# Mutational series of an antibody Fv against a STAS domain-containing protein

The target was a STAS domain-containing protein from Pseudomonadota.

Target sequence: MIRREGDMLVLEGAVTFDTVPELISAAEEHFRQGAAAIDFAAVTEVDSAAVALVIEWVRQAERANVALRLVNLPASMQNLAKLYGVSELLQPANA

Starting Fv, with each chain numbered sequentially: VH: EVTLKESGPALVKPTQTLTLTCTFSGFSLSTFAMAVGWIRQPPGKALEWLANINWRDKKYYNPSLKNRLTISKDTSKNQVVLTMTNMDPVDTATYYCARGDIVLFDVWGQGTMVTVSS VL: DIQMTQSPSSLSASVGDRVTITCLASEDIIVLLAWYQQKPGKAPKLLIYANMFLESGVPSRFSGSGSGTDYTLTISSLQPEDFATYYCQQALNGLFTFGGGTKVEIK

Predicted structure:
């Protein structure tokens, strides 16, 4: 589930193969409306689909001219990204 | 609109060093998540990835070719340069530069044919 | 190095046929797979990335599926403009490997 808090999209629950398709469609309009960050603090479960979701969201944000920030990434997601060599994509510039 | 264009010599002699320049517009390689890569294709053969450079100046090289390759960028000129040493006739190929990130290439240049012969 | 074995190397099919192309990775690539279409004399064009996402402007008859080491590109109803060579590509650890390509000929 995604909800908006100011310029932040707050993720809640699982980010897995079962949930990613719904999450993808939910975020794009928010980027066009000025959302600029995604908060993972309330995420309870991830698998490799979470990496694919971030790849898609970075591309959606780019199309909307948003410098996307990812905050509170779970250790499990950071470990997956490190294991698979995509850590740099999941660590946007601090600003 | 995002565009990329390869430039460099069409003919190189064996043992010489090839230098290719990718000049692009419509994006900046200093922008988060941006990368530029080089891919080649010998006539009638499959695509072969050579190297990537990303927005943080991190460089990745095809392990089988890494001793021969150097990639660099000049963000102020929107250019990426690939250098490949000790060219051989088997290196004859079309060379492409492409924009992407660390997992894909979404916009490609037209490619430049490089022939390596005496 | 991760090897990508793409099959078949070529196929012929009729307009309207369902076509499948397979890529087998030498190890788990965690859906970090893209598919490209290349027409003669042209640069490759991205079709599908991260195994499941269709690039903008790509017809919905193209789809990707699979996980682990086995991945499939499907064209649900082949069209005359789909004559091309198709490549899969993995990107694990920031190192890219393309499959050998599948040439699709339309009869």
């Amino acid at each position: 589930m995604i909800r908006r808090e100011g310029d932040m999209l707050v993720l809640e629950g699982a980010v897995t193969f079962d949930t990613v398709p719904e999450l993808i469609s939910a975020a794009e309009e928010h980027f066009r409306q000025g959302a600029a960050a995604i908060d993972f603090a309330a995420v309870t479960e991830v698998d490799s689909a979470a990496v694919a979701l971030v790849i898609e969201w970075v591309r959606q944000a780019e199309r909307a001219n948003v410098a996307l920030r990812l905050v509170n990434l779970p250790a499990s997601m950071q470990n997956l990204a490190k294991l698979y060599g995509v850590s740099e994509l999941l660590q946007p510039a601090n600003a | 609109e995002v565009t990329l264009k390869e430039s460099g010599p069409a003919l190189v002699k064996p043992t010489q060093t090839l230098t290719l320049t990718c000049t692009f517009s419509g994006f900046s390689l200093s922008t988060f998540a941006m990368a530029v890569g080089w891919i080649r294709q010998p006539p009638g053969k499959a695509l072969e990835w050579l190297a990537n450079i990303n927005w943080r100046d991190k460089k990745y090289y095809n392990p089988s070719l890494k001793n021969r390759l150097t990639i660099s960028k000049d963000t102020s000129k929107n250019q990426v340069v690939l250098t490949m040493t000790n060219m051989d006739p088997v290196d004859t190929a079309t060379y492409y530069c492409a924009r992407g990130d660390i997992v894909l290439f979404d916009v490609w240049g037209q490619g430049t044919m490089v022939t390596v012969s005496s | 190095d991760i090897q990508m074995t793409q099959s078949p190397s070529s196929l012929s099919a009729s307009v309207g046929d369902r076509v499948t192309i397979t890529c087998l990775a030498s190890e788990d690539i965690i859906v970090l797979l893209a598919w490209y279409q290349q027409k003669p004399g042209k640069a490759p064009k991205l079709l599908i990335y991260a195994n499941m996402f269709l690039e903008s402007g790509v017809p919905s008859r193209f789809s990707g599926s699979g996980s682990g080491t086995d991945y499939t590109l499907t064209i649900s109803s082949l069209q005359p403009e789909d004559f091309a060579t198709y490549y899969c590509q993995q990107a694990l650890n920031g190192l890219f490997t393309f499959g050998g390509g599948t040439k699709v000929e339309i009869k």

All structures and outcomes described here were predicted by computation, and none was confirmed by experiment.

## Trial 1. Light-chain position 51

The light chain was mutated from N to L at position 51 in CDR-L2, where the asparagine had no stable contact with the target. Following this mutation, predicted binding was enhanced over the starting design, and the variant became the incumbent, the basis for further mutation. Light-chain L51 packed against target F17, suggesting that a nonpolar side chain made better use of this aromatic surface. Elsewhere, heavy-chain F32 gained contact with target L89, and light-chain F53 lost contact with target E56.

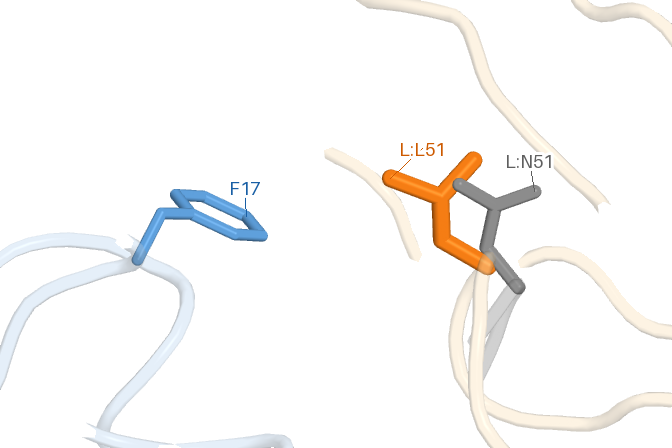
Light-chain N to L at position 51 is shown near target F17, with the old side chain gray, the new one orange and the target blue. Each close-up shows one of several predicted models, with close polar atoms joined by dashes; a bond that most other predictions lack is treated as absent in the text.

## Trial 2. Light-chain position 49

In the light-chain framework, Y to H at position 49 replaced a tyrosine that hydrogen-bonded to target E56 and lay against target R59. Relative to the incumbent, the mutation was predicted to strongly disfavor complex formation, and it was dropped. No reliable binding geometry emerged, but the shorter histidine may have been unable to maintain both contacts.

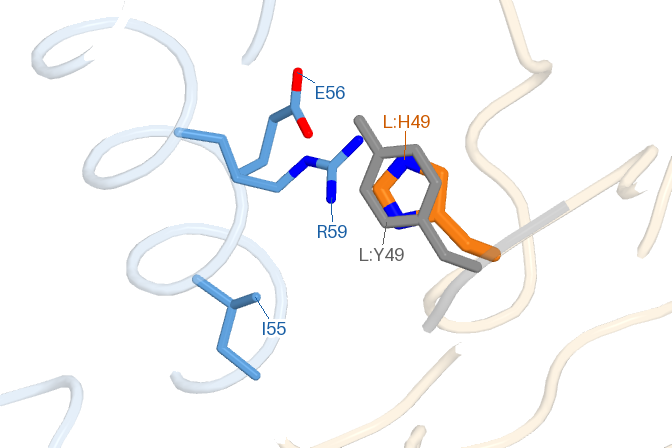
Light-chain Y to H at position 49 is shown with target I55, E56 and R59.

## Trial 3. Heavy-chain position 102

Heavy-chain I to K at position 102 altered a CDR-H3 residue that packed against target V86 and L89. Benchmarked against the incumbent, the variant ranked far lower for predicted binding and was discarded. Its contacts could not be assigned with confidence. Burying a charged amine among these nonpolar side chains was probably costly.

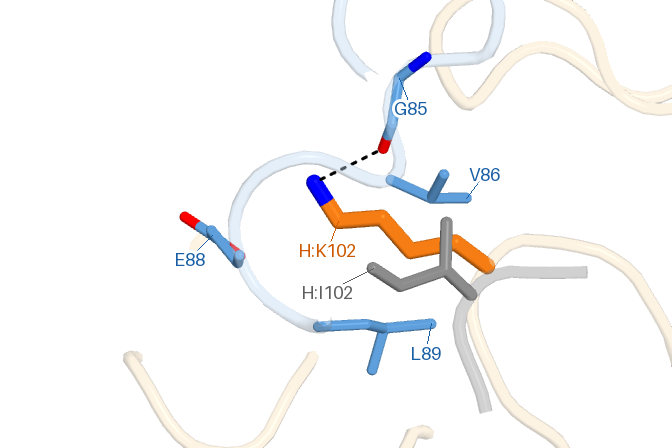
Heavy-chain I to K at position 102 is shown with target G85, V86, E88 and L89.

## Trial 4. Heavy-chain positions 99 and 106

Two heavy-chain mutations were combined in CDR-H3: R to H at position 99 and D to Q at position 106. The original residues formed salt bridges with target E62 and R59, respectively. With both mutations in place, the binder fell far short of the incumbent in predicted binding, and neither was kept. The modelled complex was unreliable. Loss of charge pairing was a plausible cause, although the two effects could not be separated.

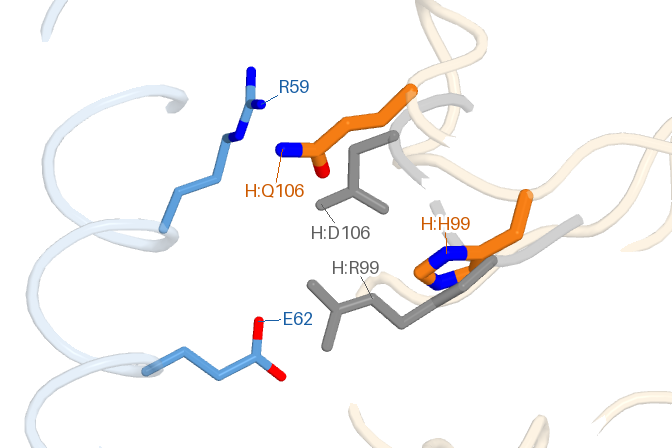
Heavy-chain R to H at position 99 and D to Q at position 106 are shown with target R59 and E62.

## Trial 5. Heavy-chain position 55

Heavy-chain W to Y at position 55 changed a CDR-H2 residue that rested against target E88. The substitution was about neutral with respect to predicted affinity, and the incumbent stood. The smaller tyrosine only grazed target E88, implying that the tryptophan's packing contributed little.

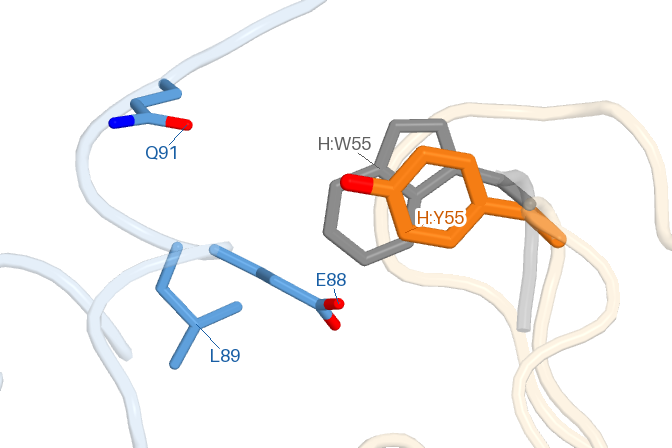
Heavy-chain W to Y at position 55 is shown with target E88, L89 and Q91.

## Trial 6. Light-chain positions 32 and 94

The light chain received L to D at position 32 (CDR-L1) and G to D at position 94 (CDR-L3). The leucine had packed against target Y84, while the glycine had only brushed target Y84 and G85. Following these mutations, predicted binding was reduced, and both were dropped. The binder could not be placed confidently. Either carboxylate may have been poorly accommodated near the ring of target Y84.

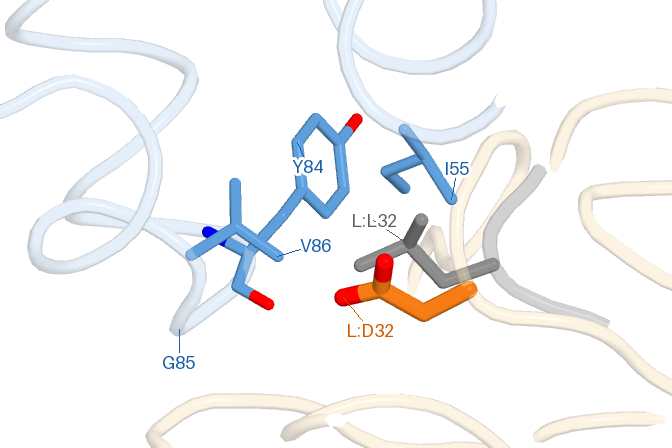
Light-chain L to D at position 32 is shown with target I55, Y84, G85 and V86.

## Trial 7. Light-chain position 49

Light-chain Y to T at position 49 replaced the framework tyrosine that engaged target E56 and R59. Relative to the incumbent, the mutation seemed to disfavor complex formation in the prediction and was not retained. The new contacts remained uncertain. Threonine, like histidine, presumably lacked the reach of tyrosine, although size alone did not explain why histidine fared worse.

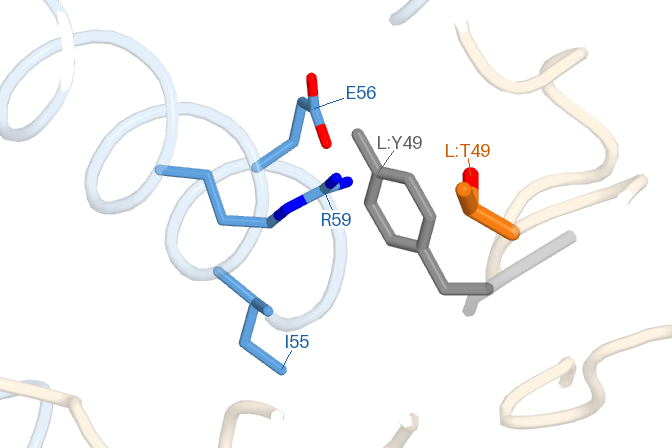
Light-chain Y to T at position 49 is shown with target I55, E56 and R59.

## Trial 8. Light-chain positions 31 and 55

Light-chain V to I at position 31 (CDR-L1) was paired with light-chain E to R at position 55 (CDR-L2). The valine had contacted target F17 and S48, and the glutamate had formed a salt bridge with target R59. Benchmarked against the incumbent, the variant ranked far lower for predicted binding and was set aside. No dependable model of the complex resulted. Repulsion between the new arginine and target R59 was a likely factor, but crowding by the isoleucine could not be excluded.

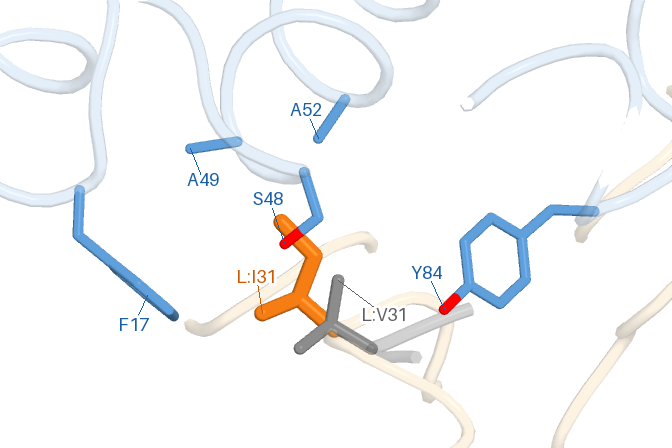
Light-chain V to I at position 31 is shown with target F17, S48, A49, A52 and Y84.

## Trial 9. Heavy-chain position 56

Heavy-chain R to N at position 56 replaced a CDR-H2 arginine in marginal contact with target E88 and Q91. With asparagine in place, the binder outperformed the incumbent in predicted binding and succeeded it. Heavy-chain N56 hydrogen-bonded to target E88, which also gained a salt bridge with heavy-chain K58. Light-chain I30 and F53 picked up packing against target S48 and E56, respectively. The short amide probably fitted the polar network around target E88 better than the long arginine.

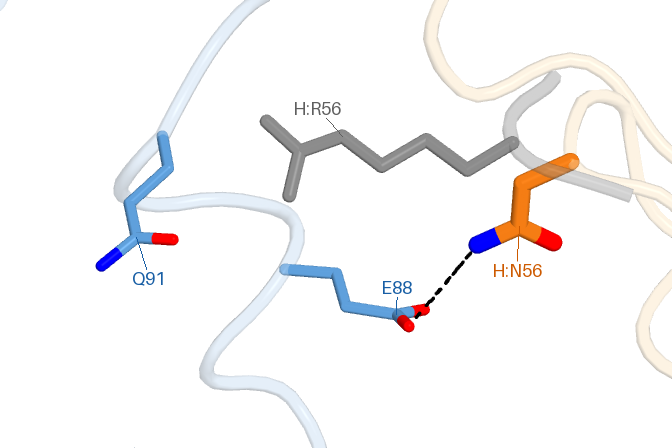
Heavy-chain R to N at position 56 is shown with target E88 and Q91.

## Trial 10. Heavy-chain position 32 and light-chain position 30

Heavy-chain F to Y at position 32 (CDR-H1) accompanied light-chain I to G at position 30 (CDR-L1). The phenylalanine had packed against target V58, E88, L89, Q91 and P92, and the isoleucine against target S48 and Y84. Following these mutations, predicted binding was greatly enhanced, and both passed into the new incumbent.

Heavy-chain Y32 kept the ring's packing, except against target E88, and added hydrogen bonds to the backbone of target L89 and Q91. Light-chain G30 made only faint contact with target Y84. Anchoring by the new hydroxyl offered a plausible explanation, but neither mutation was tested alone.

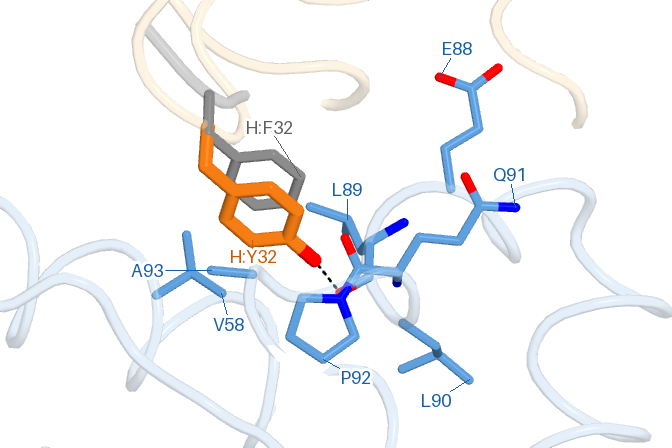
Heavy-chain F to Y at position 32 is shown with target V58, E88, L89, L90, Q91, P92 and A93.

## Trial 11. Heavy-chain position 58

Heavy-chain K to A at position 58 shortened a CDR-H2 side chain that met target E88 through packing and a salt bridge. The substitution was essentially neutral for predicted affinity and was not adopted. Alanine scarcely reached target E88. The salt bridge may have been dispensable because heavy-chain N54, N56 and Y60 already offered hydrogen bonds to that residue.

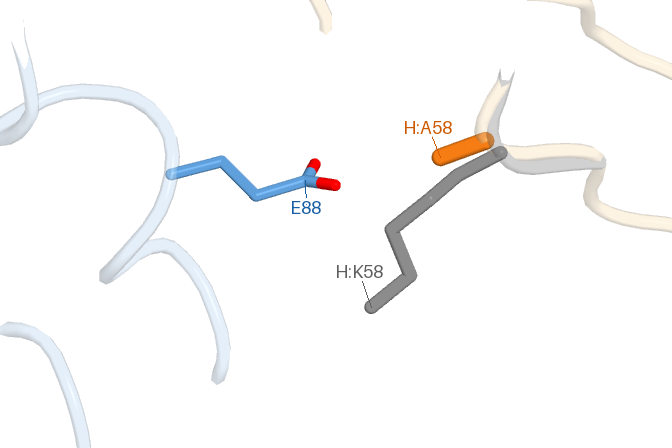
Heavy-chain K to A at position 58 is shown with target E88.

## Trial 12. Light-chain position 92

Light-chain L to F at position 92 enlarged a CDR-L3 residue that lay against target Y84. Relative to the incumbent, the mutation left predicted complex formation largely unaffected, so leucine was retained. Phenylalanine also packed against target Y84, and light-chain N93 gained contact with target G85. Either nonpolar side chain apparently sufficed.

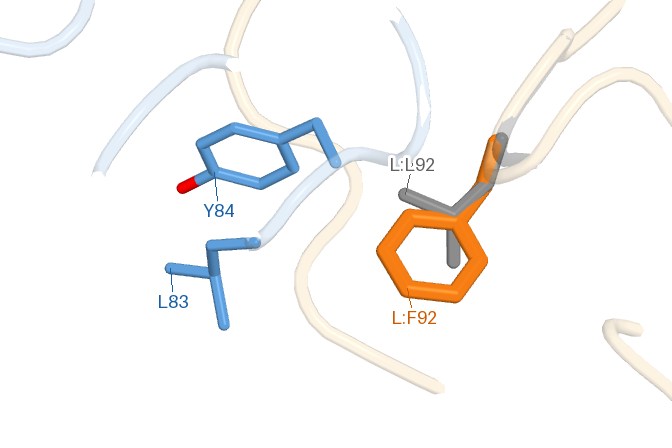
Light-chain L to F at position 92 is shown with target L83 and Y84.

## Trial 13. Heavy-chain position 55 and light-chain position 28

Heavy-chain W to Y at position 55 was combined with light-chain D to M at position 28 (CDR-L1). The tryptophan had rested against target E88, and the aspartate had lightly touched target Y84. Benchmarked against the incumbent, the variant ranked lower for predicted binding and was dropped. The tyrosine only skimmed target E88, and the methionine found no stable partner. The neutral result of trial 5 pointed toward the light-chain mutation, but the incumbent had since changed, and the contacts did not explain the decline.

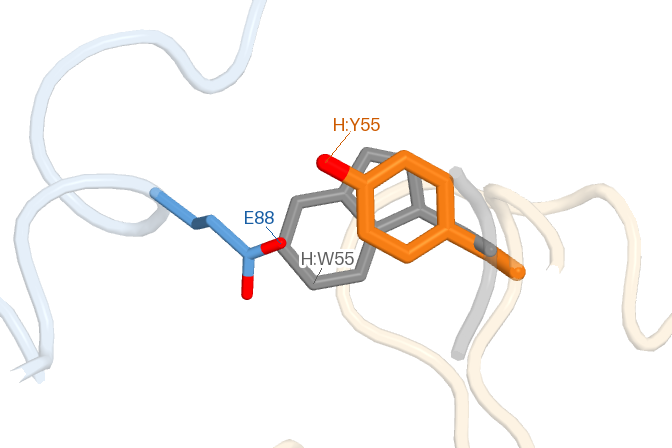
Heavy-chain W to Y at position 55 is shown with target E88.

## Trial 14. Heavy-chain position 55

Heavy-chain W to K at position 55 exchanged the ring lying against target E88 for a flexible, charged side chain. With lysine in place, the binder roughly matched the incumbent in predicted binding and did not displace it. Despite its complementary charge, lysine formed no lasting contact with target E88 or its neighbors. Heavy-chain Y32 and M34 also lost packing against target V58 and E62, respectively. As in trial 5, the tryptophan appeared dispensable.

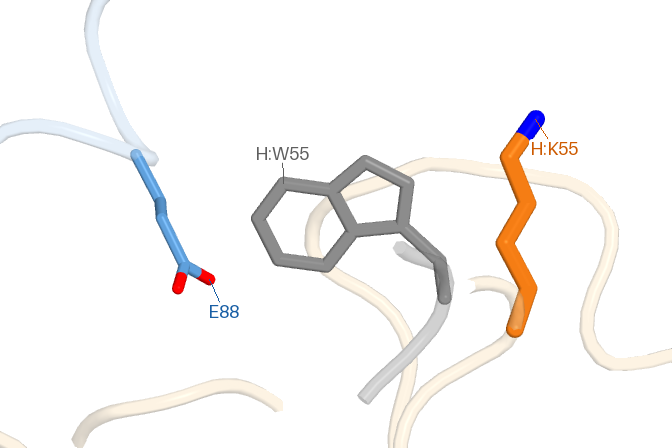
Heavy-chain W to K at position 55 is shown with target E88.

## Trial 15. Light-chain position 55

Light-chain E to W at position 55 replaced the glutamate that formed a salt bridge with target R59. The substitution sharply reduced predicted affinity, and the incumbent was kept. Tryptophan packed against target R59 but could not pair with its charge. Light-chain Y49 lost its hydrogen bond to that arginine, and light-chain V31 and A50 lost packing against target V51 and I55, respectively. Both the missing charge and the added bulk may have contributed.

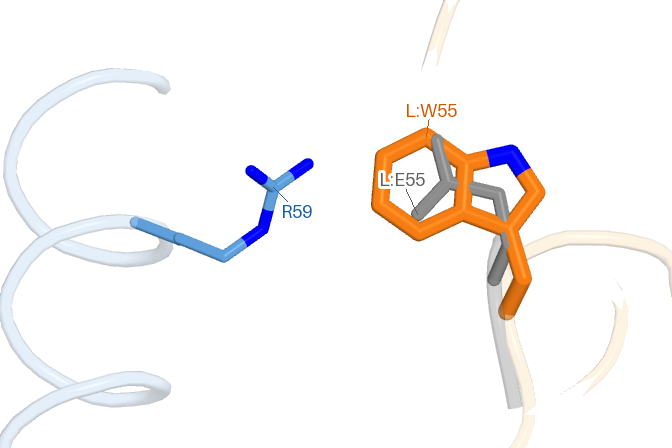
Light-chain E to W at position 55 is shown with target R59.

## Resulting design

The best design overall came from trial 10 and ranked far above the starting Fv for predicted binding. It carried heavy-chain F to Y at position 32 and R to N at position 56, together with light-chain I to G at position 30 and N to L at position 51.

Final Fv: VH: EVTLKESGPALVKPTQTLTLTCTFSGFSLSTYAMAVGWIRQPPGKALEWLANINWNDKKYYNPSLKNRLTISKDTSKNQVVLTMTNMDPVDTATYYCARGDIVLFDVWGQGTMVTVSS VL: DIQMTQSPSSLSASVGDRVTITCLASEDIGVLLAWYQQKPGKAPKLLIYALMFLESGVPSRFSGSGSGTDYTLTISSLQPEDFATYYCQQALNGLFTFGGGTKVEIK

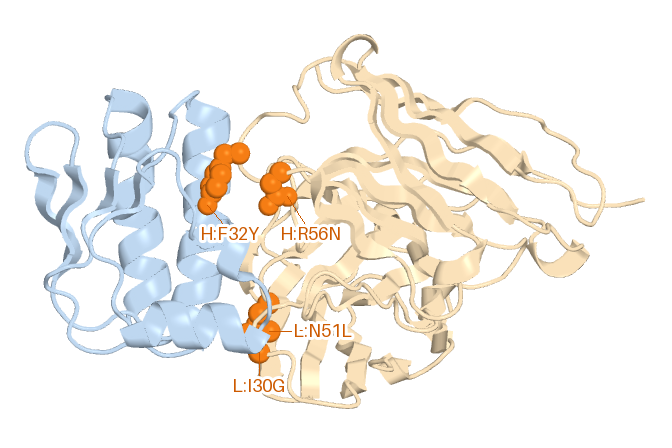
The final complex is shown with the target pale blue, the binder pale orange and the side chains that differ from the starting design as orange spheres.

## Features favored by the predictions

Around target E56 and R59, the predictions favored tyrosine at light-chain position 49 and an acidic side chain at light-chain position 55. They also favored keeping heavy-chain R99 and D106, although these were tested only together and only D106 retained its salt bridge in the final model. Nonpolar patches were best met by nonpolar residues, with heavy-chain I102 against target V86 and L89, light-chain L51 against target F17, and possibly light-chain L32 against target Y84.

Hydrogen bonding was favored from a short amide at heavy-chain position 56 to target E88. Heavy-chain Y32, which reached the target backbone, was favored in combination with light-chain G30. Heavy-chain positions 55 and 58 and light-chain position 92 tolerated the single mutations tried, without gain. The predictions argued against shortening light-chain Y49, placing charge against the nonpolar patches, and removing the acidic partners of target R59.